Q: The target is the UPF0102 protein BGO89_00735, from the Bacteroidota/Chlorobiota group.

Target sequence: MSTDLGQRAEQRACDHLVRNGYEILDRNFRFARVGELDIVARHGDTIVFVEVRYRTYQSYGSPEASITRRKVERLRRTAGMWLSMRNVVDVPCRFDVIAVEMMTGNSGLRHLVDAFT

Starting nanobody sequence: QVQLQESGGGLVQAGGSLRLSCAASGRTSSVYVYGWFRQAPGKEREFVATVFVRNGITVYADFVKGRFTLSRDNAKNMVYLQMNSLKPEDTAVYYCGAFTPRSVYDLNSFESYWGQGTQVTVSS

The predicted pose of the binder on its target:
Amino acid sequence: MSTDLGQRAEQRACDHLVRNGYEILDRNFRFARVGELDIVARHGDTIVFVEVRYRTYQSYGSPEASITRRKVERLRRTAGMWLSMRNVVDVPCRFDVIAVEMMTGNSGLRHLVDAFT
Amino acid sequence: QVQLQESGGGLVQAGGSLRLSCAASGRTSSVYVYGWFRQAPGKEREFVATVFVRNGITVYADFVKGRFTLSRDNAKNMVYLQMNSLKPEDTAVYYCGAFTPRSVYDLNSFESYWGQGTQVTVSS
């Protein structure tokens, strides 16, 4: 179930990205049986695929806790699908993680650039 | 509306080859992506390979690397999957998929069309 908290975390991530000079290209891209992308952005010449993680006050661990190898594989292939659908070739790409703490105010956001390859 | 019909499955010994075919009909001009997916008993349907109609670019699942090749015949609306060096782990029902965007103004979600599937069984 998509939650109100998850949508608010994603919006905070988008606001952060825009404030830091990113252009939002797409949100919530889904391709059946392949995977999903939370945010696709551009920073300079680079396409940036952003995974948004969040936790509430009652969650264990940090939101940016290591992403599984299976999740990384899914993100990579879904990014490949996005690029192909937009006919984007030979463009630098990277994967970022934005971790949002929803239990307190705005101070709980961390942006991990180039979080995995 | 798009209709898909798979063929070419069967029983093959490990190390062998099969070629799957998918015939597409209906509103095929609206299709952006064709693909092959598979489902083994007790597992979720998983991605194998896709091809983009516009530019012919293919994307493969990591487990495929070097063994399967997706190709397409635009004139005949046919999509193929050449499967070589088959392993018992490749045993599954293979499905052809066709994907159209739900809106020309929103490419964030797709309407999916599926065939009935074709069984591939690889014996050791």

A: All structures and binding effects discussed here are computed predictions, not measurements.

Q: Numbering sequentially along each chain, what does phenylalanine in place of the binder's Asn108 do?

A: It is predicted to impair binding. Asn108 hydrogen-bonds to the target's Asp26 and rests against its Phe29, whereas the mutant has no reliable modelled placement. A phenyl ring cannot form that hydrogen bond, which may explain the loss. The starting design remains the running best.

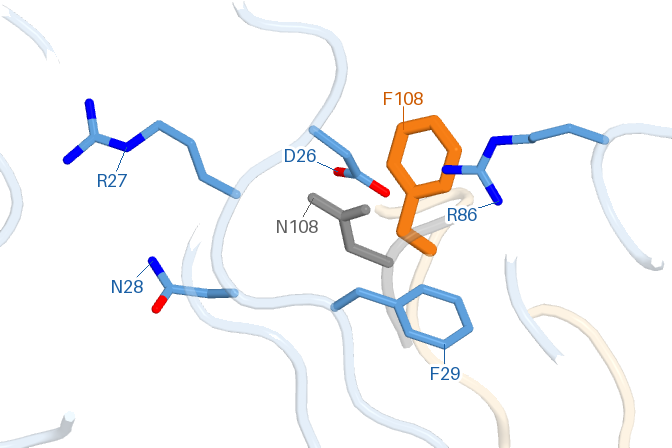
Phenylalanine (orange) in place of Asn108 (gray), with target residues including Asp26, Phe29 and Arg86 in blue. Each close-up shows one of several predicted models, with close polar atoms joined by dashes; some don't hold up in repeat predictions, and the text doesn't count them.

Q: What about lysine in place of Tyr32, isoleucine in place of Phe52 and arginine in place of Ile57?

A: Predicted binding is much stronger, and this mutant becomes the running best. In CDR2, Ile52 keeps the phenylalanine's contacts with the target's Ser84 and Met85 and adds Met81. Ile57 only grazes the target's Ser84 and Val89, while Arg57 lies against Ser84 and hydrogen-bonds to the backbone of Val88, a job suited to its long reach and polar tip. In CDR1, neither residue at position 32 has a steady contact, but Val33 gains one with the target's Met85. This mutant alone cannot show which edit matters most.

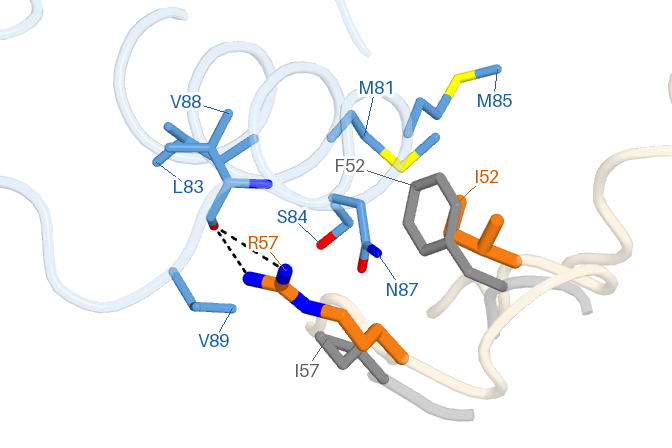
Isoleucine in place of Phe52 and arginine in place of Ile57, with the target's Met81, Ser84, Met85 and Val88.

Q: With those three carried forward, how do phenylalanine in place of Val33, phenylalanine in place of Leu107 and tyrosine in place of Phe110 fare?

A: They come out far behind in the prediction. In the running best, Val33 and Phe110 both touch the target's Phe31 and Met85, Val33 also meets its Met81, and Leu107 just brushes its Arg86. The mutant cannot be positioned with confidence. Three larger side chains may crowd this hydrophobic patch, though their effects cannot be separated here.

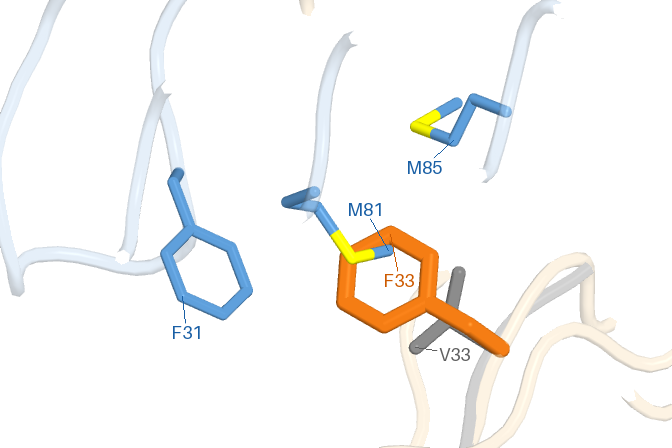
Phenylalanine in place of Val33, with the target's Phe31, Met81 and Met85.

Q: And leucine in place of Arg54, valine in place of Leu107 and phenylalanine in place of Asn108?

A: That combination is predicted to be strongly deleterious, and it yields no dependable bound structure. Arg54 and Leu107 make only glancing contacts in the running best, but Asn108, in CDR3, hydrogen-bonds to the target's Asp26, Arg86 and Arg27 backbone. Losing that network is a plausible cause, since the same edit at 108 is unfavorable alone in the starting design.

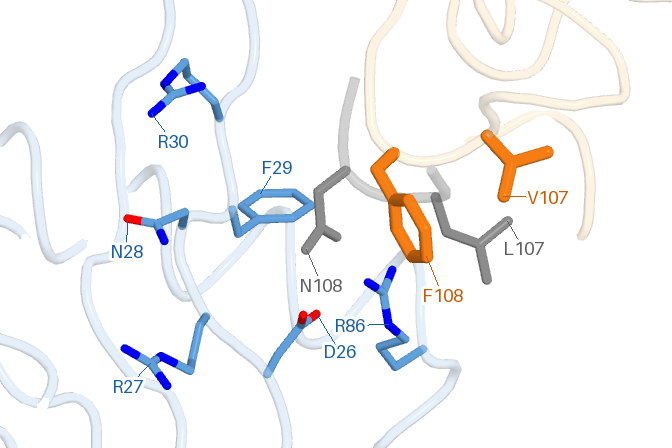
Phenylalanine in place of Asn108 and valine in place of Leu107, laid onto the earlier design's pose beside the target's Asp26, Arg27 and Arg86.

Q: What happens with lysine in place of Ile52, proline in place of Phe99 and isoleucine in place of Phe110?

A: Predicted binding is much weaker. All three original residues make nonpolar contacts with the target: Ile52 around Met81 and Met85, Phe99 with Phe31 and Ala32, and Phe110 with Phe31 and Met85. No trustworthy arrangement emerges for the mutant. A charge beside the methionines could be costly, and proline could distort the base of CDR3.

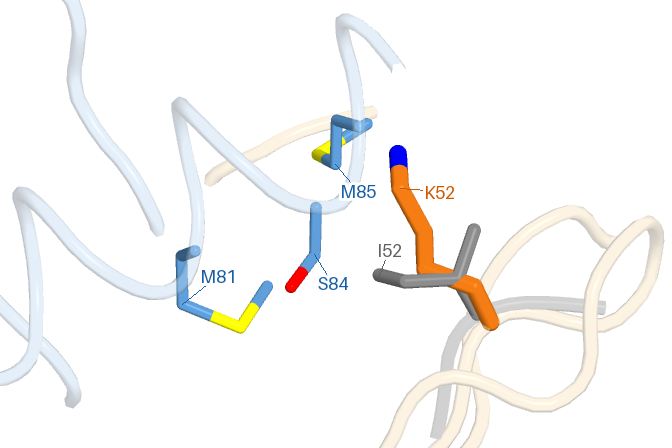
Lysine in place of Ile52, laid onto the earlier design's pose beside the target's Met81, Ser84 and Met85.

Q: How about lysine in place of Arg57, leucine in place of Phe99 and aspartate in place of Asn108?

A: This mutant is predicted to impair binding greatly, and its position on the target is uncertain. Lysine may not reproduce Arg57's hydrogen bond to the target's Val88 backbone, and leucine offers no aromatic ring to the target's Phe31. Aspartate would put a negative charge beside the target's Asp26, where asparagine can donate a hydrogen bond. Any of these could contribute.

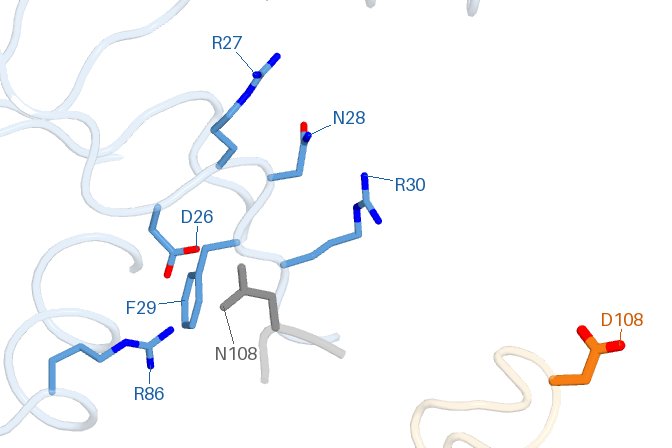
Aspartate in place of Asn108, laid onto the earlier design's pose beside the target's Asp26, Arg27 and Arg86.

Q: What comes of leucine in place of Ile52, aspartate in place of Asn55 and leucine in place of Arg57?

A: The prediction puts this mutant far behind, with no convincing docking. In the running best, Ile52 sits on the target's methionine pair, Asn55 hydrogen-bonds to its Asn87 and Ser84 backbone, and Arg57 to its Val88 backbone. Neither a charged aspartate nor a leucine side chain can donate a hydrogen bond, so CDR2 may lose its hold on the end of the target's helix and the following loop.

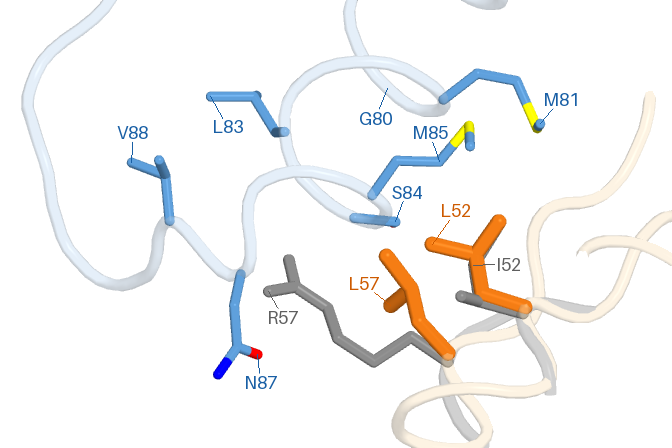
Leucine in place of both Ile52 and Arg57, laid onto the earlier design's pose beside the target's Met81, Ser84, Met85 and Val88.

Q: Suppose leucine in place of Ile52 and aspartate in place of Asn55 come with glutamine in place of Asn108?

A: Predicted binding is again much weaker, even with Arg57 retained. The model does not settle on a complex, so the new contacts are unknown. Glutamine keeps the amide but is one carbon longer, perhaps too long for Asn108's site by the target's Asp26 and Arg86. The two CDR2 edits shared with the previous mutant could equally be responsible.

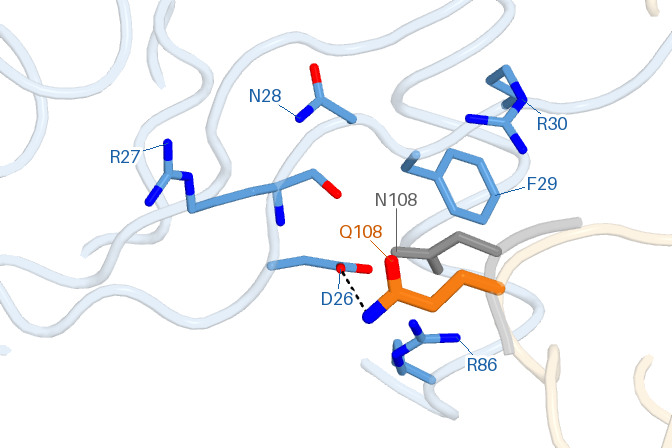
Glutamine in place of Asn108, with the target's Asp26, Arg27, Phe29 and Arg86.

Q: What does tyrosine in place of Phe110 do alone?

A: It is predicted to be deleterious. The ring still meets the target's Phe31 and Met85, but the binder shifts. Its Phe37 loses the target's Arg33, its Ile52 loses Met81, and its Asn55 loses the hydrogen bond to the Ser84 backbone. Accommodating the added hydroxyl seems to cost contacts elsewhere.

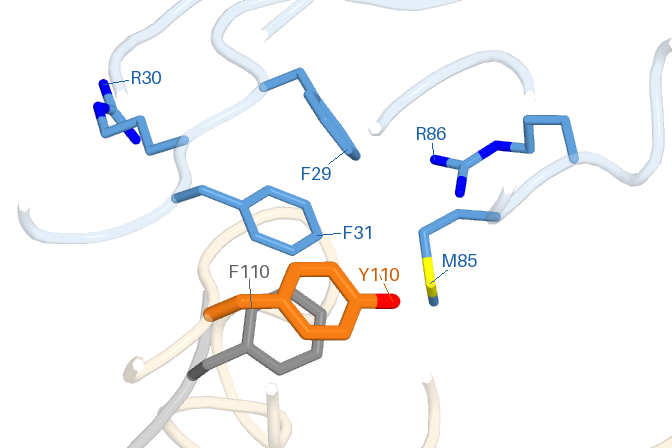
Tyrosine in place of Phe110, with the target's Phe29, Phe31, Met85 and Arg86.

Q: And serine in place of Ile52, threonine in place of Asn55 and tyrosine in place of Leu107?

A: Together they come out behind in the prediction. Ser52 keeps the target's Ser84 but loses both methionines, and Thr55 trades the asparagine's hydrogen bonds for contact with the target's Val89. Tyr107 engages the target's Arg86 more fully than leucine does, including through a backbone hydrogen bond. The binder also moves: among other changes, its Glu44 forms a salt bridge with the target's Arg33, while its Phe37 leaves Arg33 and Val34. The gains apparently do not repay the losses.

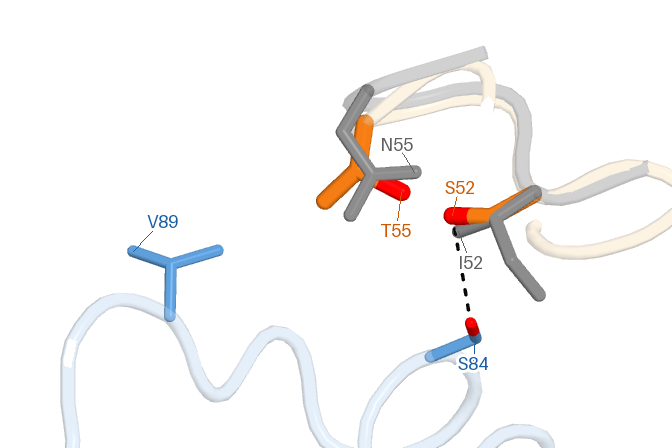
Serine in place of Ile52 and threonine in place of Asn55, with the old binder laid onto the new pose beside the target's Ser84 and Val89.

Q: What is the effect of isoleucine in place of Val33?

A: Predicted binding is weaker. Both side chains touch the target's Phe31, Met81 and Met85, so the contacts do not explain the difference. There may be too little room for the extra carbon.

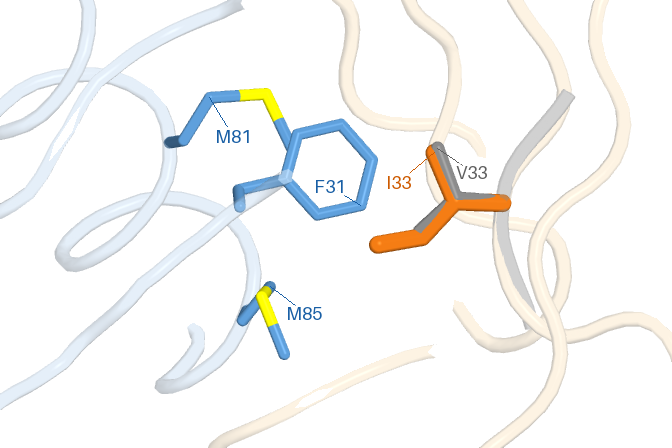
Isoleucine in place of Val33, with the target's Phe31, Met81 and Met85.

Q: How do valine in place of Thr50, tyrosine in place of Arg57 and serine in place of Phe110 fare?

A: They are predicted to be roughly neutral, so the running best stays. The binder shifts, and its position 50 moves from the target's Met81 to Phe31. Ser110 has no lasting contact, giving up the target's Phe31 and Met85. Tyr57 loses the bond to the target's Val88 but lies along its helix at Gly80, Met81 and Ser84, hydrogen-bonding to the Arg77 backbone. These new contacts may offset the missing ring at 110.

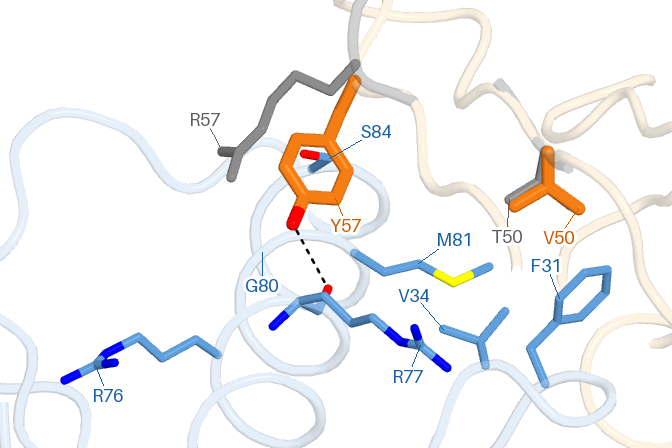
Tyrosine in place of Arg57 and valine in place of Thr50, with the old binder laid onto the new pose beside the target's Phe31, Arg77, Gly80, Met81 and Ser84.

Q: What about isoleucine in place of Arg57, restoring the starting residue?

A: The reversal is predicted to impair binding severely. Without the arginine against the target's Ser84 and bonded to its Val88 backbone, the binder finds no reliable placement. This isolates Arg57 as important to the running best: Lys32 and Ile52 do not sustain the earlier gain by themselves.

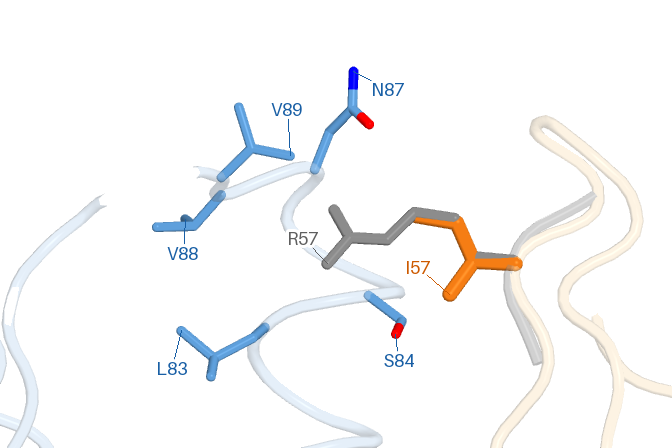
Isoleucine in place of Arg57, laid onto the earlier design's pose beside the target's Ser84, Val88 and Val89.

Q: What does tyrosine in place of Phe99 do?

A: It is predicted to improve binding, and this mutant becomes the running best. The ring keeps its contacts with the target's Phe31 and Ala32, and the new hydroxyl hydrogen-bonds to the Ala32 backbone. That bond probably accounts for the gain, which comes despite the binder's Ile52 losing touch with the target's Met81. Unlike at position 110, the added hydroxyl finds a partner.

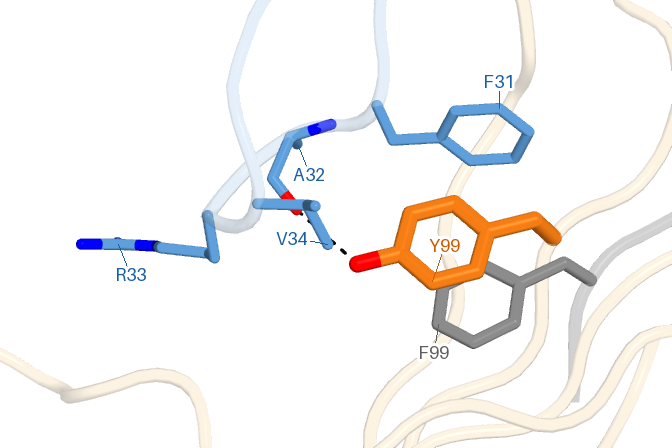
Tyrosine in place of Phe99, with the target's Phe31, Ala32, Arg33 and Val34.

Q: With Tyr99 carried forward, what happens with isoleucine in place of Val33?

A: It comes out behind in the prediction. Position 33 still contacts the target's Phe31, Met81 and Met85, and the binder's Asp62 even gains a salt bridge with the target's Arg76. The contacts do not account for the loss, but the same result in two backgrounds suggests that valine fits the space better.

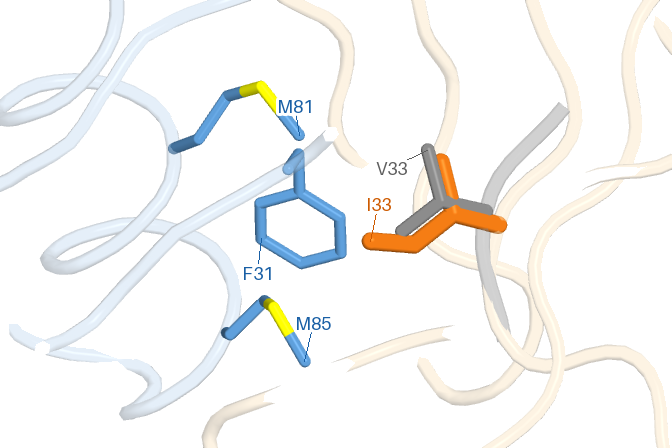
Isoleucine in place of Val33 in the Tyr99 design, with the target's Phe31, Met81 and Met85.

Q: Which design is best overall?

A: It is the one with lysine in place of Tyr32, isoleucine in place of Phe52, arginine in place of Ile57 and tyrosine in place of Phe99. Its predicted binding is much stronger than the starting design's, though confidence in the modelled interface is only moderate.

Final sequence: QVQLQESGGGLVQAGGSLRLSCAASGRTSSVKVYGWFRQAPGKEREFVATVIVRNGRTVYADFVKGRFTLSRDNAKNMVYLQMNSLKPEDTAVYYCGAYTPRSVYDLNSFESYWGQGTQVTVSS

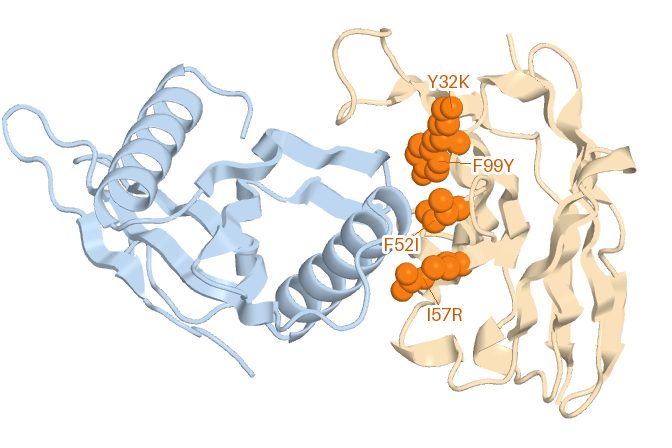
The whole final complex, with the target in pale blue, the binder in pale orange and the side chains that differ from the start as orange spheres.

Q: What does this target want from a binder?

A: The predictions favor closely fitted nonpolar side chains over the target's Phe31, Met81 and Met85. On the binder, that means valine rather than isoleucine at 33 and phenylalanine rather than tyrosine at 110, although serine at 110 is tolerated in one shifted combination. Ile52 suits this patch too, but its contribution is never isolated.

Around the patch, they favor hydrogen-bond donors: Tyr99 for the target's Ala32 backbone, Asn108 for its Asp26 and Arg27 backbone, and probably Asn55 for its Ser84 backbone. At 57, arginine is strongly preferred to isoleucine, and tyrosine may be an alternative. In the final model Arg57 rests on the target's Ser84 without the Val88 bond, so that bond may not be its whole value. The framework's Phe37, Phe47 and Trp114, all unedited, together cover the target's Arg33, Val34 and Arg77.

The predictions disfavor extra bulk at 33 and phenylalanine at 108. Less certainly, because these appear only in combinations, they also disfavor lysine or serine at 52, aspartate at 55 or 108, and loss of the ring at 99.